Designing a nanobody against a Bacteroidota carboxypeptidase regulatory-like domain

The target is a carboxypeptidase regulatory-like domain-containing protein from Bacteroidota, or possibly one domain of it. The binding site is made mostly of strands, with both hydrophobic and acidic side chains.

Target sequence: MRKMRTLTIILTLATLATFTSCDCVQNVTGTVIDEQTEQPIQNAHVQKENKENDQADTDDKGNFEIMSISGGIFGCPPMTIIVSKEGYESKTLEIDNAQHETIKLQKIE

Starting nanobody: DVQLQASGGGSVQAGGSLRLSCVASQNISLFDSVGWYRQVPGSQRERVALIFDDTTLYAGSVEGRFTISRDNAKNSIYLQMNNLKPEDSAVYYCRAARRKSYWGQGTQVTVSS

A model of the two together, with the target as the first chain:
């Protein structure tokens, strides 16, 4: 009697831990371009909002890949990123996980 | 600047195994992200396996068959590939990143039926 109840409790706790302890790695890619010329912007800085160490710089084709660890019961949530480059207005946007976005920055005039 | 040297590719029969190695010119513990990607001609490069901080991720098509690992003492990243299938044939590239990404030159894996 007592051992069967203990087994039931352990199984229930294991099930709850499985549902509540799932983490995911958000992975977002994109291309950063100048809004007027549509030329790629190299060395633009991309960071996750409120998690500065989750960051990437764009390559010579304006491409980036940024990753972060997030909790998610029903998959990875969207990532909010801040894209910046000296001489351009910074842009904050939300990108769905595993999506690619073309991001246009406007020069400061 | 960081140099990555990939090796260990080759030809094997379906069901076989290969182990890829990637040696970095700098201390590999400096990177937040290390991983393996693959590319078939005419397709985009796809992520195969990744260590991001202490979390390991696999593409669904390789989960349970491939194992990524790192050895900080040897500045090396490994991909153990078991139960290989013809659809695993590709050029495999290692990557290391923190703010910037660095890529190895690639190593060809060919799996015959």
């Amino acid at each position: 009697m007592r051992k069967m109840r203990t087994l039931t409790i352990i199984l229930t706790l294991a099930t709850l831990a499985t549902f509540t302890s799932c983490d995911c790695v958000q992975n977002v890619t994109g291309t950063v371009i100048d809004e007027q010329t549509e030329q790629p912007i190299q060395n633009a800085h991309v960071q996750k909002e409120n998690k500065e160490n989750d960051q990437a710089d764009t390559d010579d084709k304006g491409n980036f890949e940024i990753m972060s660890i997030s909790g998610g019961i029903f998959g990875c949530p969207p990532m909010t990123i801040i894209v910046s480059k000296e001489g351009y207005e910074s842009k904050t946007l939300e990108i769905d996980n595993a999506q690619h976005e073309t991001i246009k920055l406007q020069k400061i005039e | 600047d960081v140099q990555l040297q990939a090796s260990g590719g080759g030809s094997v029969q379906a069901g076989g195994s290969l182990r890829l190695s990637c040696v970095a010119s700098q201390n590999i513990s400096l990177f937040d992200s290390v991983g393996w990607y693959r590319q078939v001609p005419g397709s985009q490069r796809e992520r195969v396996a990744l260590i991001f901080d202490d979390t390991t991720l696999y593409a669904g098509s390789v989960e349970g068959r491939f194992t990524i690992s790192r050895d900080n003492a040897k500045n090396s990243i490994y991909l153990q590939m078991n139960n290989l299938k013809p659809e695993d044939s590709a050029v495999y590239y290692c990557r290391a990143a923190r703010r910037k990404s660095y890529w190895g030159q690639g190593t060809q894996v060919t799996v015959s039926s």

Numbering runs sequentially along each chain rather than following an antibody scheme. At the start, the nanobody's CDR2 lies against target V25, M67, S68 and I69, while its CDR3 reaches target H45, Q55 and D57. All edits are to the nanobody, and the starting design is the first running best. The structures and binding outcomes here all come from computation, and none is measured.

1. How does a variant with L57Y in CDR2 and K100A in CDR3 fare? Result: It is predicted to bind worse, and both edits are dropped. Binder L57 packs against target V25, while binder K100 only grazes target N43 and D57. The variant has no reliable modelled pose, so contacts cannot show which edit is responsible.

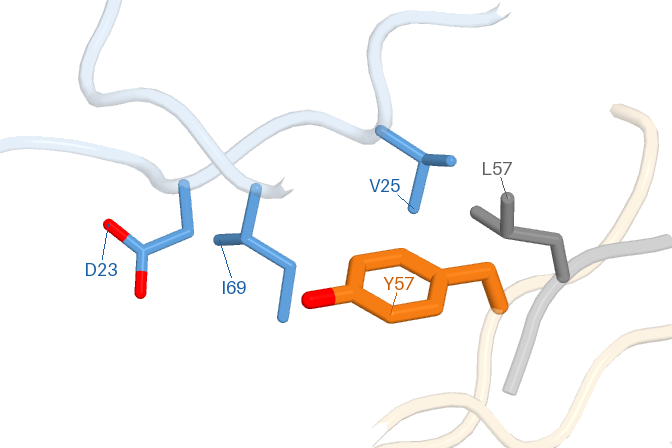
L57Y, with the old side chain in gray, the new one in orange and target D23, V25 and I69 in blue. In every panel, a dashed line is a polar contact in that particular model; the description keeps to bonds found in a majority of the models.

2. What happens with F52L and L57F, both in CDR2? Result: The pair is predicted to strengthen binding greatly and gives the new running best. Binder L52 keeps the phenylalanine's contacts with target M67, S68 and I69, while binder F57 extends beyond target V25 to C24 and I69. Binder R47 and L50 also gain packing on target V25, although some contacts go, including binder Y37's hydrogen bond to target E65. Fuller coverage of the hydrophobic patch may explain the gain, but neither edit is tested alone.

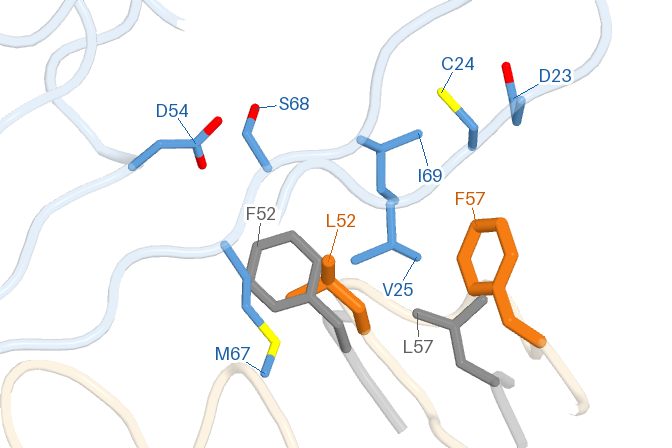
F52L and L57F beside target C24, V25, M67, S68 and I69.

3. What does T55I do in CDR2? Result: It is predicted to be neutral and is not kept. Binder T55 only brushes target I69, whereas isoleucine packs against it. The added hydrophobic contact apparently counts for little here.

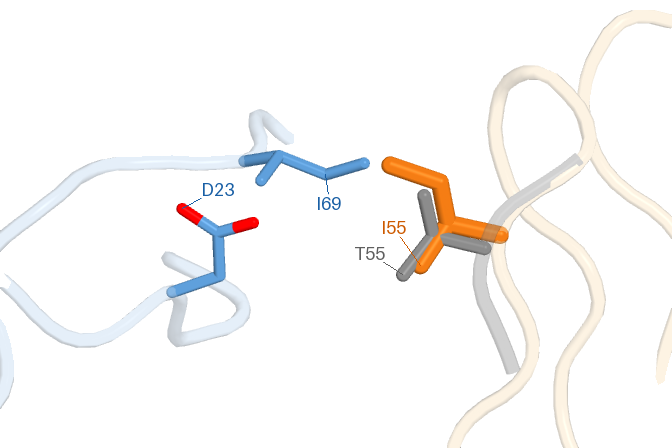
T55I beside target D23 and I69.

4. How do the CDR2 edits D53N and F57H affect binding? Result: They are predicted to weaken it, so the running best stays. Binder N53 replaces a like-charge approach to target D54 with a hydrogen bond. Binder H57 packs against target D23, C24 and V25 and bonds to the D23 backbone, but leaves I69. Binder R99 also loses its hydrogen bond to target H45. A smaller, more polar ring may suit the hydrophobic patch less well, though the edits are not separated.

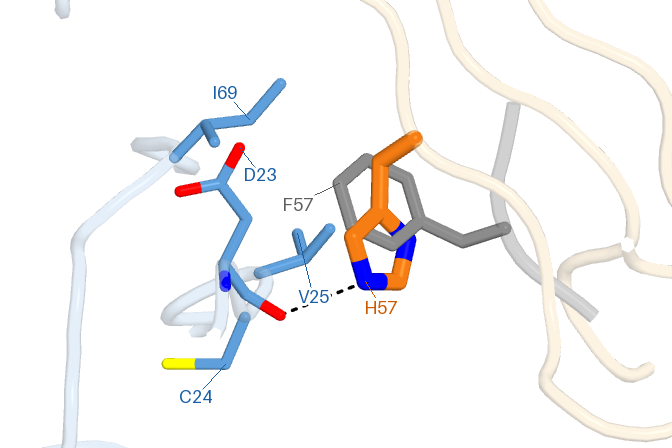
F57H beside target D23, C24, V25 and I69.

5. What follows from L52M in CDR2 with R99T in CDR3? Result: Binding is predicted to be worse, and neither edit is kept. Binder M52 touches the same residues as the leucine. Binder T99 keeps packing and the backbone hydrogen bond to target D57, but lacks arginine's salt bridge to D57 and hydrogen bonds to target H45 and Q55. Those losses are the likelier cause.

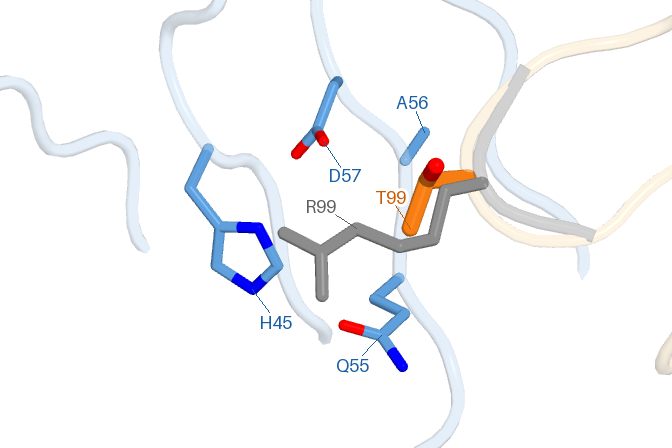
R99T beside target H45, Q55, A56 and D57.

6. What about R99H alone? Result: This edit is predicted to be deleterious and is dropped. Histidine retains packing on target Q55 and the backbone bond to target D57, but the salt bridge and the hydrogen bonds to target H45 and Q55 disappear. Shorter and mostly uncharged, it probably cannot replace arginine's long, positive side chain.

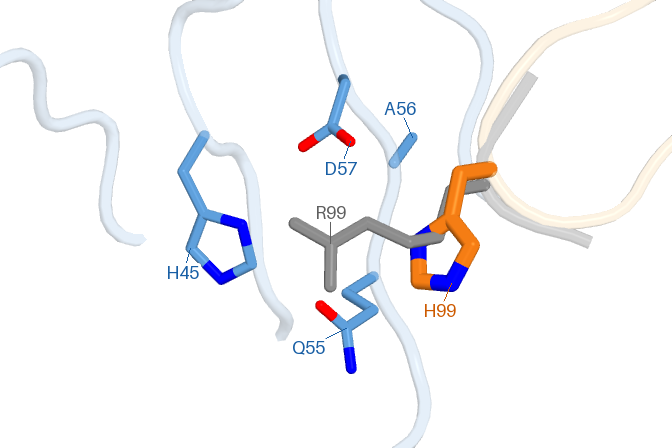
R99H beside target H45, Q55, A56 and D57.

7. How does the CDR3 pair R99Y and S101A compare with the running best? Result: It is predicted to bind worse and is set aside. Binder Y99 keeps the same limited contacts as histidine, and position 101 loses its faint touch on target E65. The outcome fits a need for arginine at 99, although S101A may contribute.

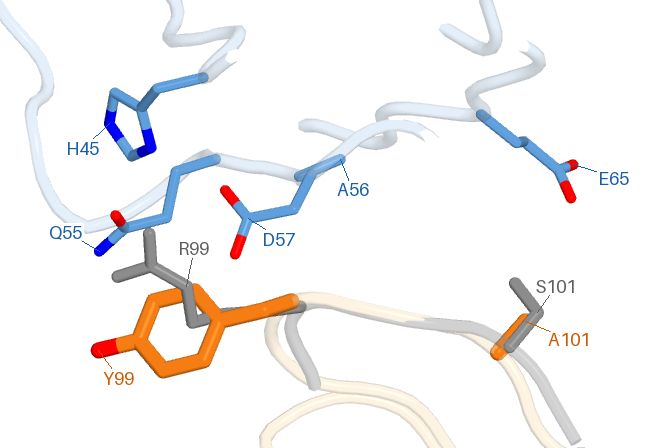
R99Y and S101A beside target H45, Q55, D57 and E65.

8. What comes of T55Y in CDR2 and S101H in CDR3? Result: Together they are predicted to weaken binding, and neither stays. Binder Y55 packs against target I69, and binder H101 against target F64, where the smaller originals only skim I69 and E65. These added contacts do not explain the decline.

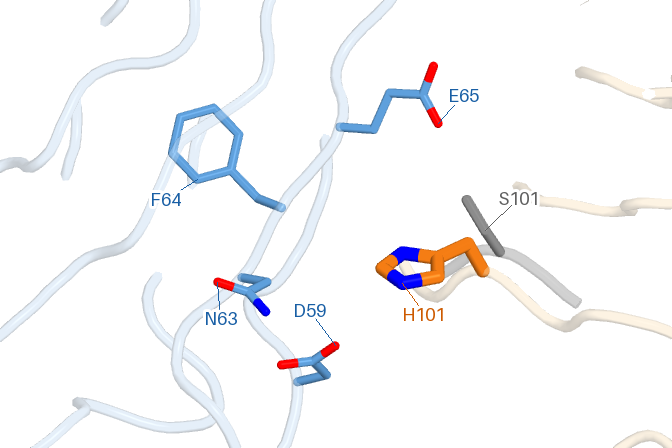
S101H beside target D59, N63, F64 and E65.

9. What is the effect of R95L in CDR3? Result: It is predicted to be strongly deleterious, leaving the running best unchanged. Binder R95 forms a salt bridge with target E65, which uncharged leucine cannot do, and the variant has no dependable pose. The charge pair appears to anchor the interface.

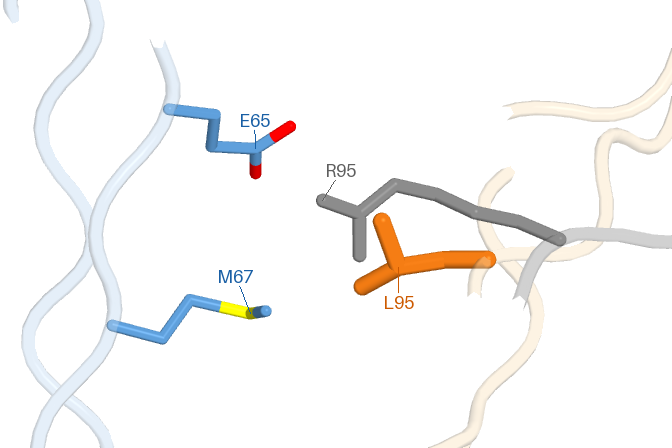
R95L beside target E65 and M67.

10. How does K100L in CDR3 fare? Result: It is predicted to strengthen binding and joins the running best. Binder K100 hydrogen-bonds to target N43 and packs against target D57. Leucine gives up that bond but packs against both target D57 and D59, while binder R99 loses some packing on target Q55. Despite the acidic neighbours, fit seems to matter more than charge at this position.

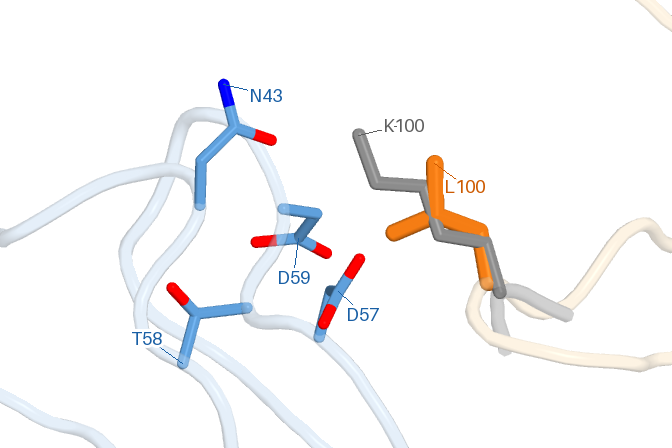
K100L beside target N43, D57, T58 and D59.

11. What happens when D53Y in CDR2 accompanies R95K in CDR3? Result: The variant is predicted to bind better, and both edits are carried forward. Binder D53 sits close to the like charge of target D54, whereas tyrosine hydrogen-bonds to D54 and to the backbone of target N53. Binder K95 preserves the salt bridge to target E65, and binder S101 gains a hydrogen bond to E65. Relief of repulsion is a plausible reason, but neither edit can be credited alone.

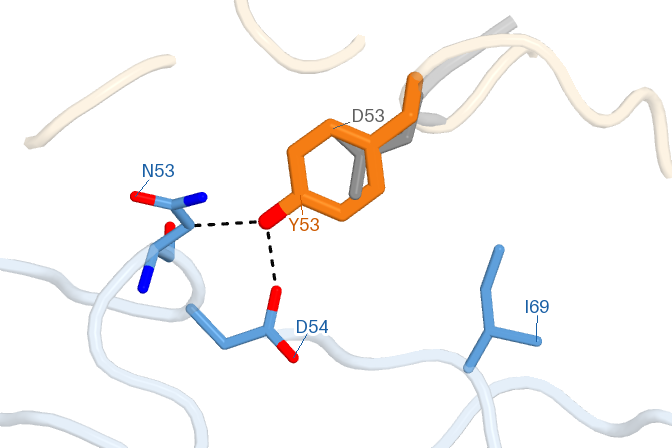
D53Y beside target N53, D54 and I69.

12. What do Y53N and R99N do together? Result: They are predicted to weaken binding severely and are discarded. No trustworthy pose emerges. Asparagine is shorter than either original and uncharged, so it may fail to replace binder Y53's bonds to target N53 and D54, and binder R99's network with target H45, Q55 and D57.

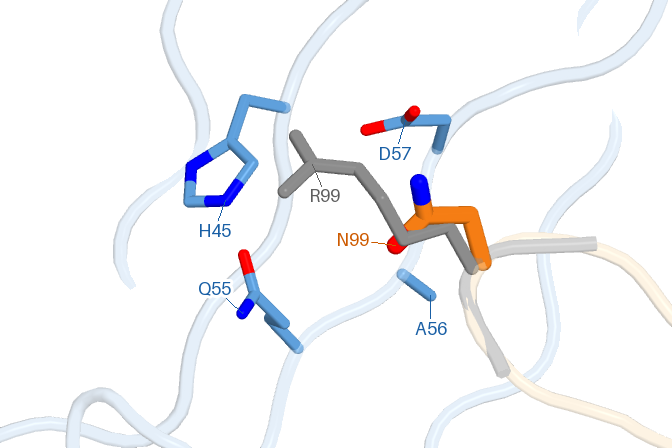
R99N laid onto the earlier design's pose, beside target H45, Q55, A56 and D57.

13. How does F57M with K95L compare? Result: The predicted binding is far worse, so the running best stands. The edits remove the ring covering target D23, C24, V25 and I69 and the charge paired with target E65, and the pose becomes uncertain. Leucine at 95 could suffice, given variant 9, which leaves methionine's effect unknown.

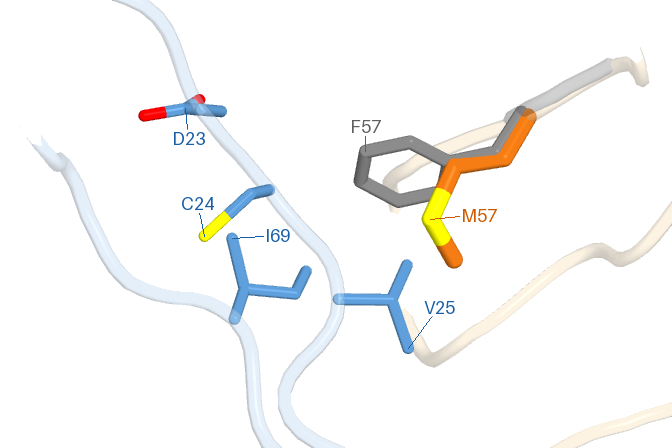
F57M laid onto the earlier design's pose, beside target D23, C24, V25 and I69.

14. What is the outcome of L50M and Y53R in CDR2? Result: The pair is predicted to be strongly deleterious and is not adopted. Binder M50 still packs against target V25 and M67. Binder R53 keeps the bond to the target N53 backbone and forms a salt bridge with target D54, while binder L52 loses contact with target M67. Disturbed packing may contribute, but the contacts do not account for so large a drop.

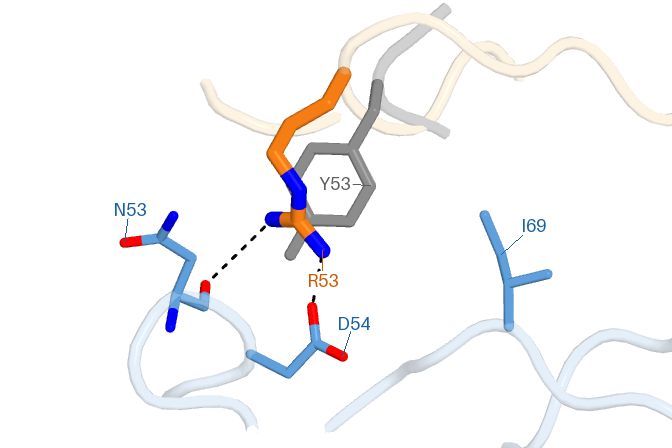
Y53R beside target N53, D54 and I69.

15. What does K95A do alone? Result: It is predicted to weaken binding sharply and is dropped. Alanine cannot form the salt bridge to target E65, and no credible pose is found. With both a small and a large nonpolar residue faring badly at 95, positive charge looks like the requirement.

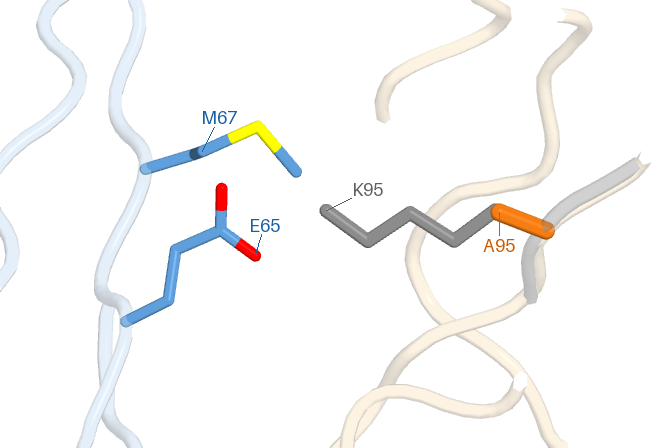
K95A laid onto the earlier design's pose, beside target E65 and M67.

16. How does S33M in CDR1 combine with R99H? Result: This variant is predicted to bind far worse, and neither edit is kept. Binder S33 has only marginal contact with target M67, whereas binder R99 bonds to target H45, Q55 and D57. The new pose is unreliable. R99H is already unfavorable in variant 6, on an earlier design, so methionine's share is unclear.

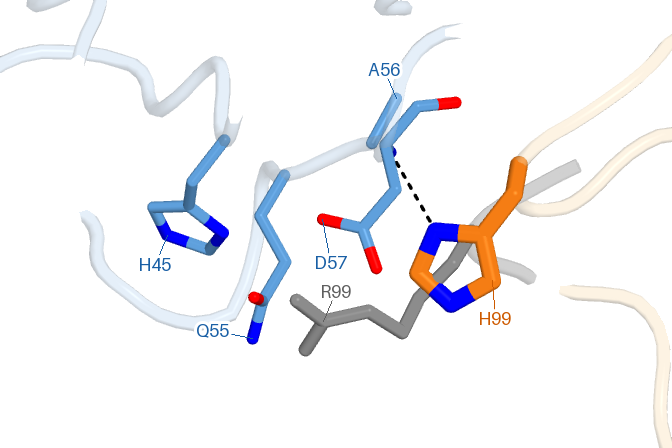
R99H beside target H45, Q55, A56 and D57.

17. What about S33V with L100Y? Result: These edits are predicted to be deleterious, and the running best holds. Binder V33, like serine, scarcely reaches target M67. Binder Y100 hydrogen-bonds to target N43 and packs against target D57 but leaves target D59, and binder L52 loses target M67. The new bond may not repay the lost packing.

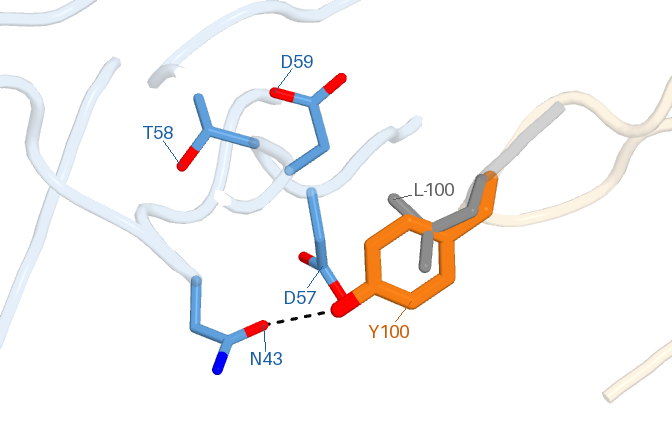
L100Y beside target N43, D57, T58 and D59.

18. What happens with R99Y and L100Y side by side? Result: Binding is predicted to be much weaker, and both are dropped. Binder Y99 merely packs against target Q55, losing the salt bridge and arginine's hydrogen bonds, even the backbone one to target D57. Binder Y100 bonds to target N43 and packs against D59 but no longer D57. Losing this hold on target D57 probably drives the decline.

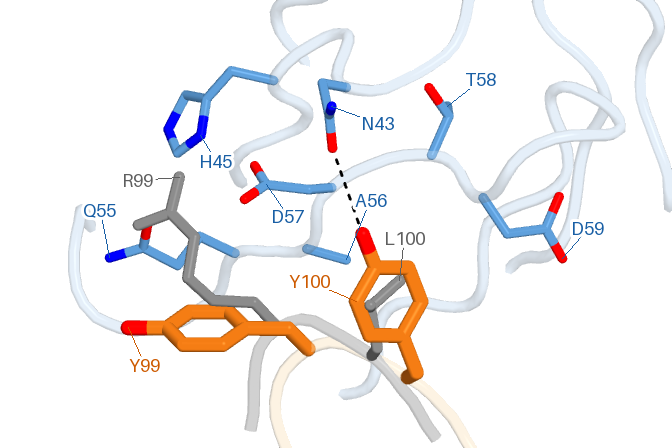
R99Y and L100Y beside target N43, H45, Q55, D57 and D59.

The overall best is variant 11, which carries F52L, D53Y, L57F, R95K and K100L. It is predicted to bind far better than the start, with moderate confidence in the modelled interface.

Final nanobody: DVQLQASGGGSVQAGGSLRLSCVASQNISLFDSVGWYRQVPGSQRERVALILYDTTFYAGSVEGRFTISRDNAKNSIYLQMNNLKPEDSAVYYCKAARRLSYWGQGTQVTVSS

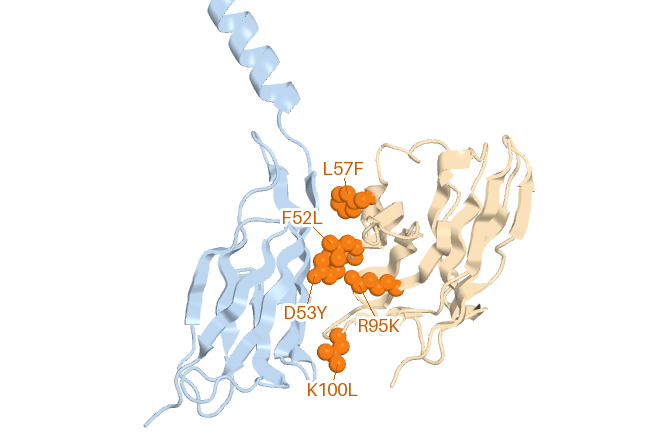
The final complex, with the target in pale blue, the binder in pale orange and side chains that differ from the start as orange spheres.

For this target, the predictions favor positive charges in the binder's CDR3: lysine or arginine at 95 against target E65, and arginine at 99 against target H45, Q55 and D57. Next door, they favor leucine at binder position 100, packed against target D57 and D59.

In CDR2, the favored design covers target C24, V25, M67 and I69 with binder L50, L52 and F57, and offers neutral, hydrogen-bonding Y53 to target N53 and D54. These preferences are less certain because they come from paired edits. Binder position 55 accepts threonine or isoleucine about equally.

Above all, the predictions argue against removing the charge at binder position 95 or 99. Variants with tyrosine or histidine at 57, tyrosine at 100 or a larger residue at 33 also fare worse, though always alongside another edit. An added hydrogen bond or salt bridge does not by itself ensure better predicted binding.